Reading a Nanobody's Grip on Acyl Carrier Protein, One Replacement at a Time

The target here is a bacterial acyl carrier protein, a small helical protein that ferries growing fatty acyl chains between enzymes. The binder is a nanobody, and it covers a face built mostly from helices, with a short loop at one edge. That face mixes two characters: a greasy strip of leucine, valine, tyrosine and methionine side chains, and a scattering of acidic ones around it. Each structure here is computed, and so is each effect on binding, judged by how a structure prediction model rates the interface; nothing has been measured.

Target sequence: MADSHIEKRVREIIADQLGIADEDISPQSSFHHDLGADSLDLVELYMALEEEFEIDIPPEVTDELSTVADIIRYIERQPN

Starting nanobody sequence: EVQLVESGGGLVQPGGSLRLSCAASDYIFRSYLMGWYRQAPGKGREFVAAISRSGITGYADSVKGRFTISRDNSKNTVYLQMNSLRAEDTAVYYCAAHRRRRSEPDYWGQGTQVTVSS

Predicted structure:
Amino acid sequence: MADSHIEKRVREIIADQLGIADEDISPQSSFHHDLGADSLDLVELYMALEEEFEIDIPPEVTDELSTVADIIRYIERQPN
Amino acid sequence: EVQLVESGGGLVQPGGSLRLSCAASDYIFRSYLMGWYRQAPGKGREFVAAISRSGITGYADSVKGRFTISRDNSKNTVYLQMNSLRAEDTAVYYCAAHRRRRSEPDYWGQGTQVTVSS
Repeated sequence: MADSHIEKRVREIIADQLGIADEDISPQSSFHHDLGADSLDLVELYMALEEEFEIDIPPEVTDELSTVADIIRYIERQPN
Repeated sequence: EVQLVESGGGLVQPGGSLRLSCAASDYIFRSYLMGWYRQAPGKGREFVAAISRSGITGYADSVKGRFTISRDNSKNTVYLQMNSLRAEDTAVYYCAAHRRRRSEPDYWGQGTQVTVSS
């Protein structure tokens, strides 16, 4: 299980991109409702995650990636 | 060297439409977040729309539902389709490119004027 490493990196990226404290981020946090991300914030966040984890996040899945936990799960399911 | 070239600006009546284009070099187009900003007279630049390399889009609230950003990977070109134009959309529109972990653009085009006037 490597989810503590992925979760840590995801939280760090979210904190950096949104300018919020790490302790304000939980797996249940919704980006829009709980963390206050606007549309540009989300596009930038997704690109930062793609770069960090060397994955693709197609537009058709982004509606399913509403929370921090959704992002972590998506990354964990990607090949390699 | 210049990496972003805008076109498509002009004079249009309220309710009209325009499509802006931004041609980018292959390196910029494939590696950067592409977007549009605008600057009205006497105001700062404001975000309009952005599109990621994989096609994820974001819009400012003031244009959502009226403007559509899109990309054509075969032409290394980003488009901004502007519908239902209003006088307050009058501005110089800039194509811009961001590094993926930065909010401020690294590169700007020269700008193209959009004027909405009755």

Numbering simply runs along each chain, so it will not match standard antibody schemes. In the starting model, the nanobody's L33, in CDR1, sits against the target's V43 and M47, while F47, from the framework, rests on L40. In CDR2, S54 hydrogen-bonds to E50 and to the backbone of I57, I56 nestles among Y46, I57, P59 and T62, and the backbone of Y59 hydrogen-bonds to S39. In CDR3, R100 lies along E51. This is the first parent sequence, and each mutant below is compared with the parent of its moment.

Mutant 1. The replacement is R102T, in CDR3. The arginine makes no steady contact with the target in the parent. The mutant scores about level with the parent sequence, which stays in place. T102 only grazes the target's E44. Swapping one side chain with little to hold for another probably changes little.

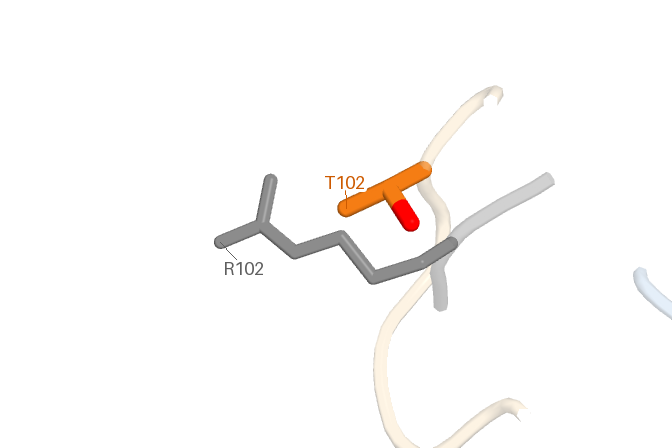
Close-up of R102T, with the old side chain in gray and the new one in orange; no target residue, which would be blue, is close enough to be drawn. Dashes in these pictures mark polar contacts in a single prediction; some don't hold up in repeat predictions, and the text doesn't count them.

Mutant 2. S52I changes a CDR2 residue whose small, polar side chain just brushes the target's V43 and M47. This mutant scores far above the parent sequence and becomes the new parent, so I52 is carried forward. The isoleucine lies snugly against V43, Y46 and M47. Elsewhere, the binder's L33 now also reaches L40, and its H98 gains a hydrogen bond to E44. A likely reason is that a greasy side chain suits this greasy strip better than serine does.

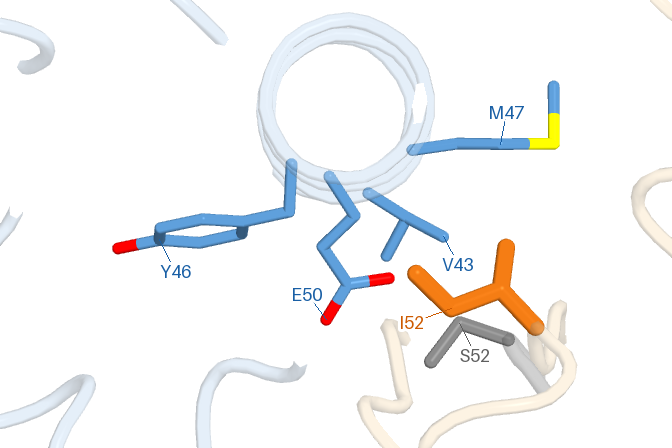
Close-up of S52I with the target's V43, Y46, M47 and E50.

Mutant 3. Two replacements come together: L33I in CDR1 and G55R in CDR2. In the parent, L33 is lodged among the target's L40, V43, E44 and M47, while G55 just meets P59. Predicted affinity is far lower, and the parent sequence stays. The model no longer settles on a reliable placement, so there are no new contacts to read. Isoleucine is as greasy as leucine but differently shaped, and arginine is far larger than glycine; either change could be to blame, and the pair cannot say which.

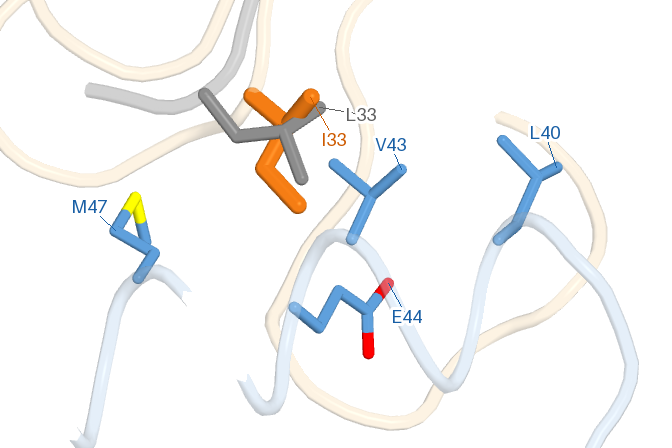
Close-up of L33I with the target's L40, V43, E44 and M47.

Mutant 4. G58A adds a single methyl group in CDR2, where the glycine lightly touches the target's S39 and V43. The modelled interaction gets much weaker, and G58 remains in the parent. A58 sits against S39, and the binder's R101 loses its packing against Q17. These contacts hardly account for so large a drop. Perhaps the backbone here needs glycine's freedom, or the spot has no room for the extra methyl.

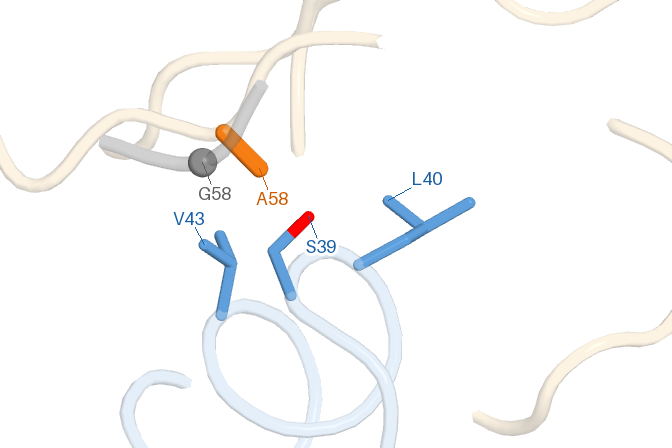
Close-up of G58A with the target's S39, L40 and V43.

Mutant 5. S54E in CDR2 is paired with R99Y in CDR3. The serine hydrogen-bonds to the target's E50, and the arginine forms a salt bridge with E51. The double mutant scores far below the parent sequence, which is kept. E54 ends up beside E50 and D56, both acidic like itself, and Y99 holds E51 by a hydrogen bond in place of the salt bridge. I52 also loses V43 and Y46. Repulsion between like charges probably contributes, but the loss of the arginine may too, and the two are not separated.

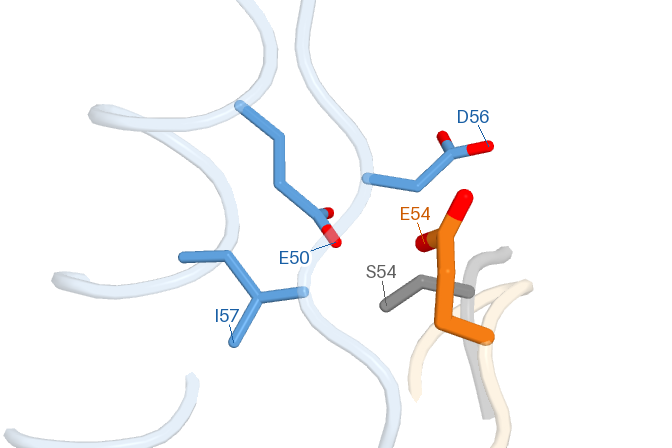
Close-up of S54E with the target's E50, D56 and I57.

Mutant 6. I56H and Y59H both fall in CDR2. I56 fits among the target's Y46, I57, P59 and T62, whereas Y59 contributes a hydrogen bond from its backbone to S39. Predicted affinity drops a long way, and neither histidine is carried forward. H56 still meets Y46, P59 and T62 but misses I57, and the backbone bond at position 59 survives. Histidine is more polar than isoleucine, which may suit this mostly greasy pocket less well, though the paired change at 59 leaves that unproven.

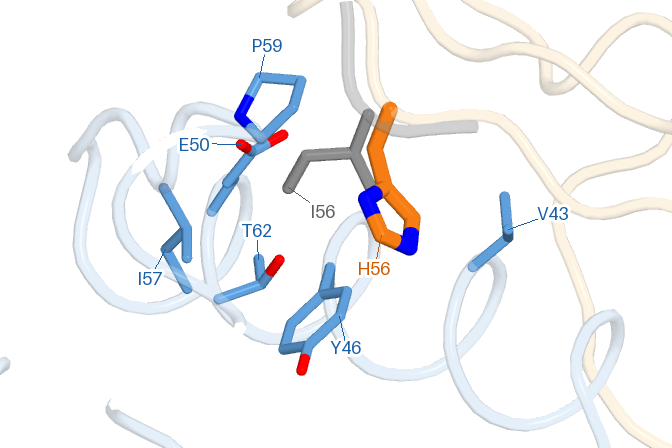
Close-up of I56H with the target's V43, Y46, E50, I57, P59 and T62.

Mutant 7. L33I returns, this time with I52P. The parent's L33 touches the target's L40, V43, E44 and M47, and its neighbour I52 covers V43, Y46 and M47. The outcome is far below the parent sequence, which therefore stands. Once more the model finds no dependable placement. Proline is greasy but rigid, and it may disturb the loop that presents this side chain; the result still belongs to both replacements together.

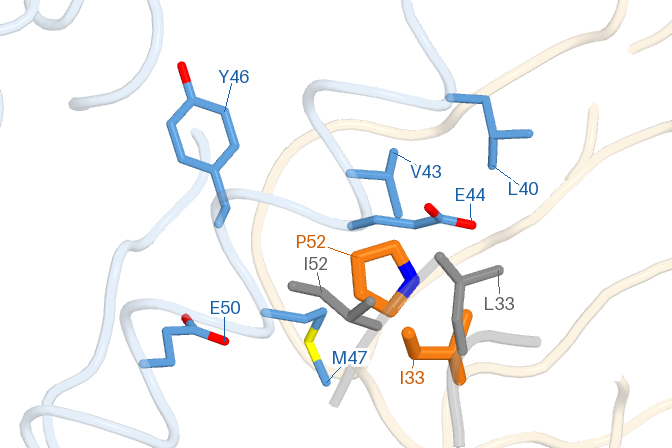
Close-up of L33I and I52P with the target's L40, V43, E44, Y46, M47 and E50.

Mutant 8. G58A is combined with R101Y. The glycine grazes the target's S39 and V43. R101, in CDR3, does a good deal more: its side chain hydrogen-bonds to the backbone of Q17, pairs with D41 in a salt bridge, and lies against Q17, L18 and E44. The modelled interaction is much weaker, and the parent is unchanged. A58 now meets S39, L40 and V43, but Y101 only skims E44, L33 lets go of L40, and H98 loses E44. Tyrosine cannot replace arginine's positive charge opposite D41, yet G58A alone already scored far below this parent, so the share due to R101Y is unknown.

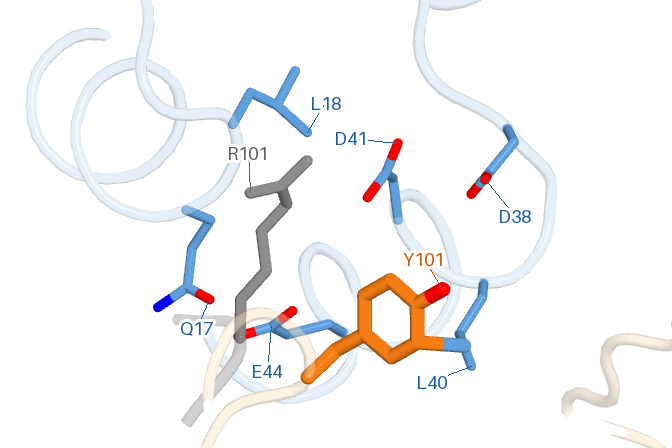
Close-up of R101Y with the target's Q17, L18, D38, L40, D41 and E44.

Mutant 9. L33F is a single replacement in CDR1, at the leucine that rests on the target's L40, V43, E44 and M47. It scores far below the parent sequence, and L33 is retained. No trustworthy pose emerges. Phenylalanine is greasy too, so grease alone does not seem to be enough; its larger, flat ring may simply not fit the space leucine occupies.

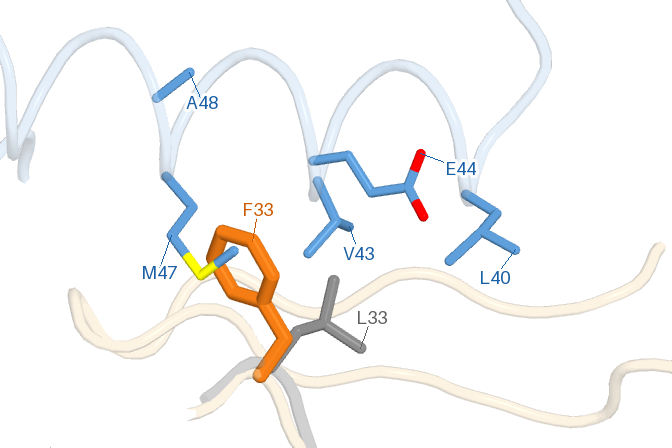
Close-up of L33F, laid onto the parent's pose, with the target's L40, V43, E44, M47 and A48.

Mutant 10. I56W in CDR2 is joined by R99L in CDR3. The isoleucine contacts the target's Y46, I57, P59 and T62, and the arginine is salt-bridged to E51. Predicted affinity is far lower, so the parent sequence holds its place. The modelled complex loses its definition, leaving no contacts to compare. Tryptophan is much bulkier than isoleucine, and leucine has no charge to offer E51. Both are plausible causes, and neither is isolated.

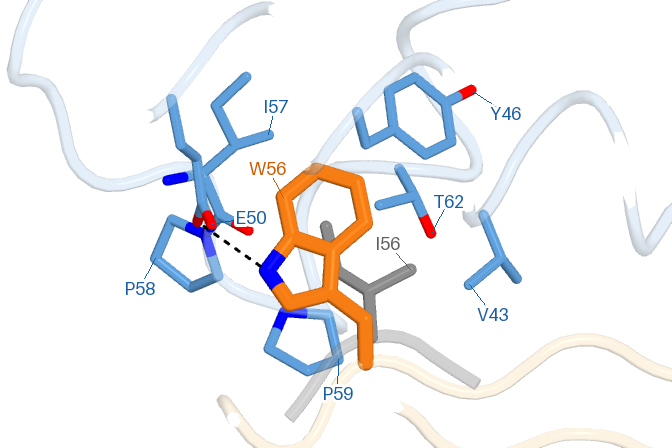
Close-up of I56W with the target's V43, Y46, E50, I57, P58, P59 and T62.

Mutant 11. L33E comes with T57V. The leucine packs among the target's L40, V43, E44 and M47, while T57, in CDR2, makes slight contact with V43. The pair scores far below the parent sequence, and neither change is kept. The model cannot place the binder with confidence. A glutamate at position 33 would bring a negative charge to a greasy patch that also includes the acidic E44, which is a likely source of trouble, although T57V was changed at the same time.

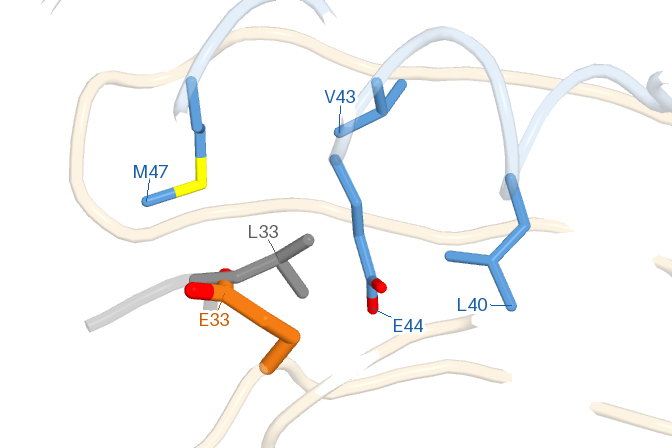
Close-up of L33E with the target's L40, V43, E44 and M47.

Mutant 12. L33K changes the same CDR1 leucine, with its contacts to the target's L40, V43, E44 and M47, and nothing else. The modelled interaction becomes far weaker, and the parent stays as it is. Again the pose is unreliable. Lysine's positive charge might have paired with E44, but that possibility does not rescue the mutant; the probable cost is placing a charged group against L40, V43 and M47.

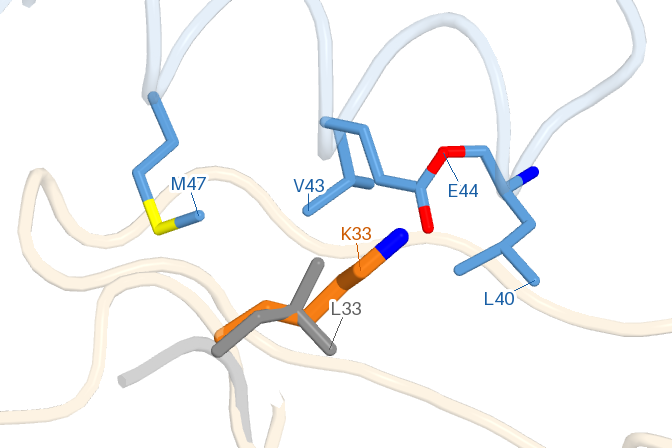
Close-up of L33K, laid onto the parent's pose, with the target's L40, V43, E44 and M47.

Mutant 13. R101H and P105R both alter CDR3. R101 is the residue that reaches the target's Q17, L18, D41 and E44, while P105 has no steady contact. The double mutant scores above the parent sequence and replaces it, so H101 and R105 are both carried forward. H101 sits on M47, A48 and E51 and hydrogen-bonds to E51, giving up the arginine's old partners. R105 still touches nothing steadily. Meanwhile R100 gains a salt bridge with E44, and R102 gains one with E51. These added pairings of opposite charge may explain the gain, but the two replacements were never tested apart.

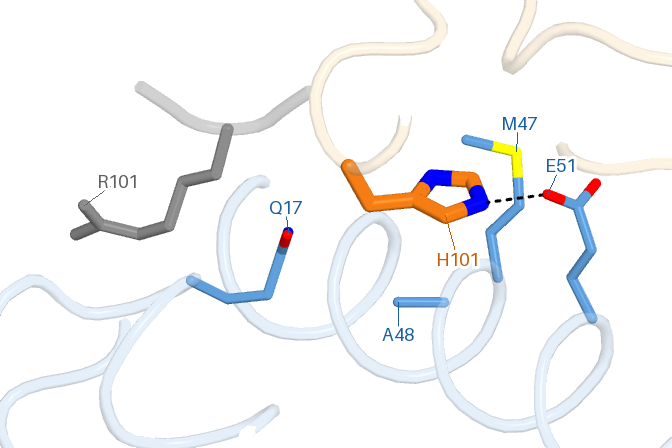
Close-up of R101H, with the old binder laid onto the new pose, and the target's Q17, M47, A48 and E51.

Mutant 14. I52L exchanges one greasy CDR2 side chain for another of the same size. I52 lies on the target's V43, Y46 and M47. Predicted affinity falls far below that of the parent sequence, and I52 is retained. L52 touches the same three residues, but around it L33 loses E44, R100 loses its salt bridge with E44, and H101 loses M47. Leucine branches at a different point from isoleucine, so shape probably matters here, though the direct contacts do not show how.

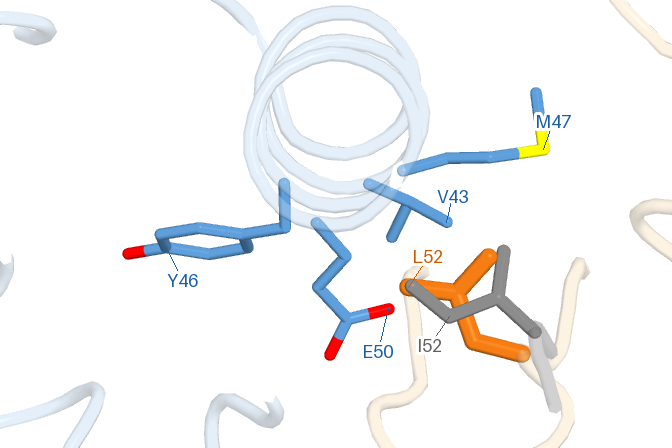
Close-up of I52L with the target's V43, Y46, M47 and E50.

Mutant 15. Y59S trims a large aromatic side chain in CDR2 to a small polar one. The parent's Y59 holds the target's S39 through a hydrogen bond from its backbone. The mutant scores about the same as the parent sequence, which is left unchanged. S59 makes the same backbone bond. Since the side chain is not what holds S39, losing most of it probably costs little.

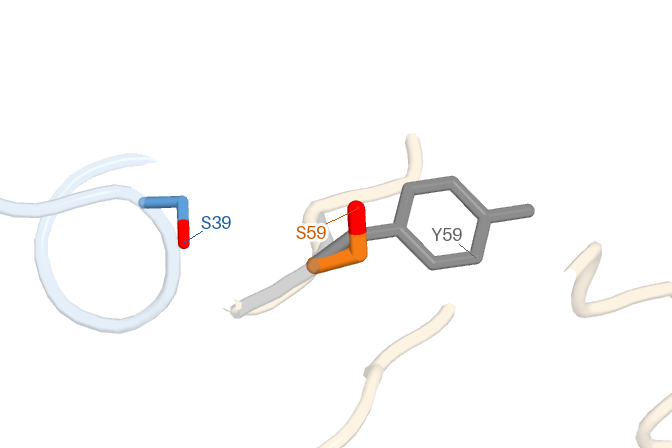
Close-up of Y59S with the target's S39.

Mutant 16. G58Y in CDR2 is tried with H101R in CDR3, which restores the arginine of the earlier parent. The glycine grazes the target's S39 and V43; H101 rests on M47, A48 and E51 and hydrogen-bonds to E51. The pair scores far below the parent sequence, and neither replacement is adopted. No reliable pose comes out. Tyrosine is vastly larger than glycine and may crowd the interface, but the simultaneous change at 101 keeps the cause open.

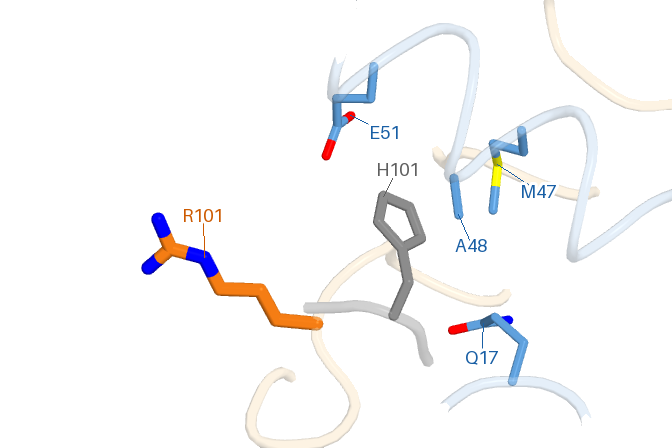
Close-up of H101R, laid onto the parent's pose, with the target's Q17, M47, A48 and E51.

Mutant 17. Y59L is combined with R99Y. The first residue offers its backbone to the target's S39, and the second forms a salt bridge with E51. The modelled interaction is plainly weaker, and the parent sequence remains. L59 keeps the backbone bond, while Y99 only brushes M47 and E51. R100 also loses its salt bridge with E44, and H101 loses M47 and A48. Tyrosine lacks the positive charge that paired with E51, which may be part of the reason, but Y59L has not been tested by itself.

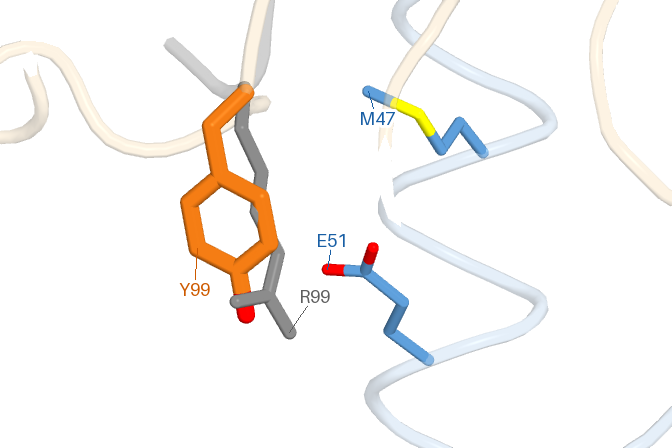
Close-up of R99Y with the target's M47 and E51.

Mutant 18. I52M and I56Y change two CDR2 isoleucines together. I52 covers the target's V43, Y46 and M47; I56 sits with Y46, I57, P59 and T62. Predicted affinity is far lower, and both isoleucines stay. The pose is no longer dependable. Methionine is longer and more flexible than isoleucine, and tyrosine is bulkier and carries a polar hydroxyl, so either could fit poorly; the result does not tell them apart.

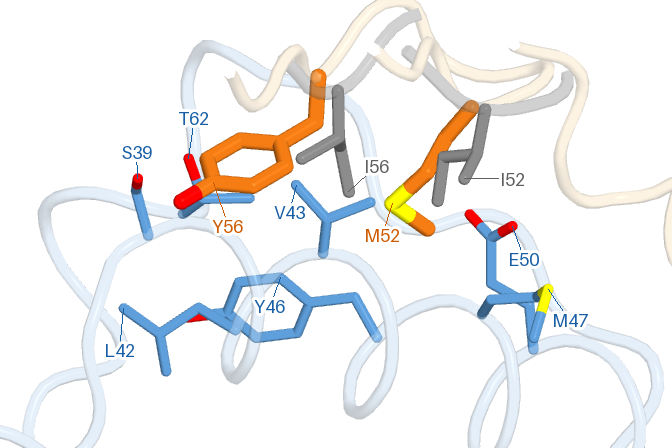
Close-up of I52M and I56Y with the target's S39, L42, V43, Y46, M47, E50 and T62.

Mutant 19. L33Q replaces the CDR1 leucine that contacts the target's L40, V43, E44 and M47. The mutant scores far below the parent sequence, and L33 is kept. Q33 holds on to V43 alone, and the neighbouring I52 loses its own contact with V43. Glutamine is close to leucine in size but polar, so the likely problem is a poor match with the greasy residues around it.

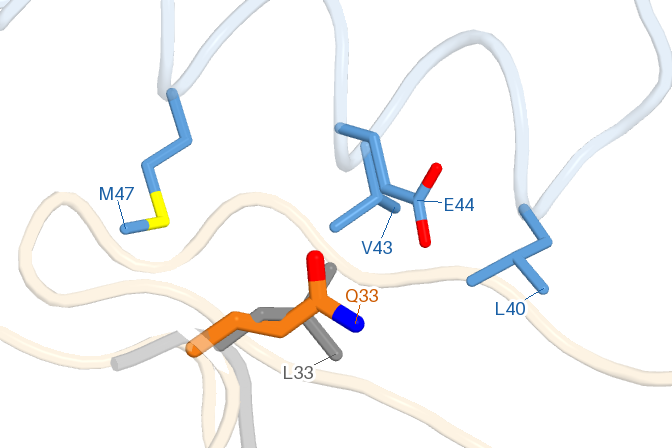
Close-up of L33Q with the target's L40, V43, E44 and M47.

The best design overall is therefore mutant 13, which differs from the starting nanobody by S52I, R101H and P105R. Its predicted affinity is far higher than the start's, and its modelled interface is a confident one.

Final nanobody sequence: EVQLVESGGGLVQPGGSLRLSCAASDYIFRSYLMGWYRQAPGKGREFVAAIIRSGITGYADSVKGRFTISRDNSKNTVYLQMNSLRAEDTAVYYCAAHRRHRSERDYWGQGTQVTVSS

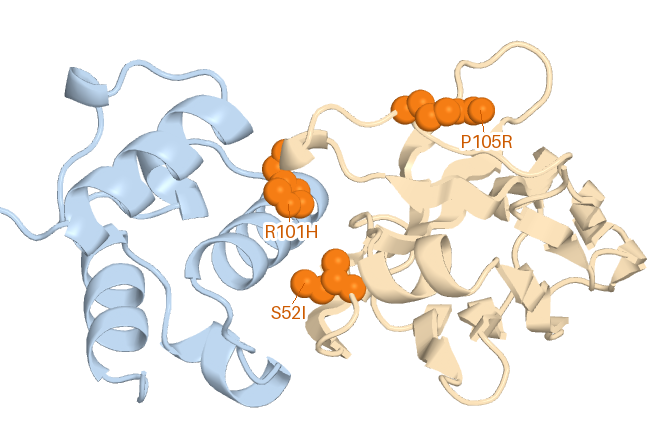
The whole final complex, with the target in pale blue, the binder in pale orange, and the side chains that differ from the start shown as orange spheres.

What does this target want from a binder? The predictions favor a greasy core with a precise shape. Position 33 should be leucine: phenylalanine, lysine and glutamine each fail there alone, and isoleucine and glutamate fail in company. Position 52 should be isoleucine, which far outscores serine and leucine in single replacements; proline and methionine also do badly, though only in pairs. Isoleucine looks best at 56 too, with the caution that histidine, tryptophan and tyrosine were each tried alongside another change. F47 rests on the target's L40 but was never varied.

Around that core, the target's acids call for positive charge. In the final model R99 and R102 pair with E51, and R100 pairs with E44. Every mutant that loses R99 scores lower, always with a second replacement present. R100 was never replaced, and R102 was tested only in the starting design, before it had a salt bridge to lose. Histidine at 101 comes with a gain, shared with P105R. Negative charge near E44, E50 or D56 is best avoided; S54, which hydrogen-bonds to E50, seems a safer choice than glutamate, though that swap was not tested alone.

Finally, the backbone matters. Position 58 favors glycine, since even alanine alone is predicted to be very costly. Position 59 grips S39 through its backbone, so its side chain looks more negotiable: serine does as well as tyrosine. The broad lesson is to match grease with grease and acid with base, and then to respect shape, because on this surface a near-identical side chain can still be predicted to fail.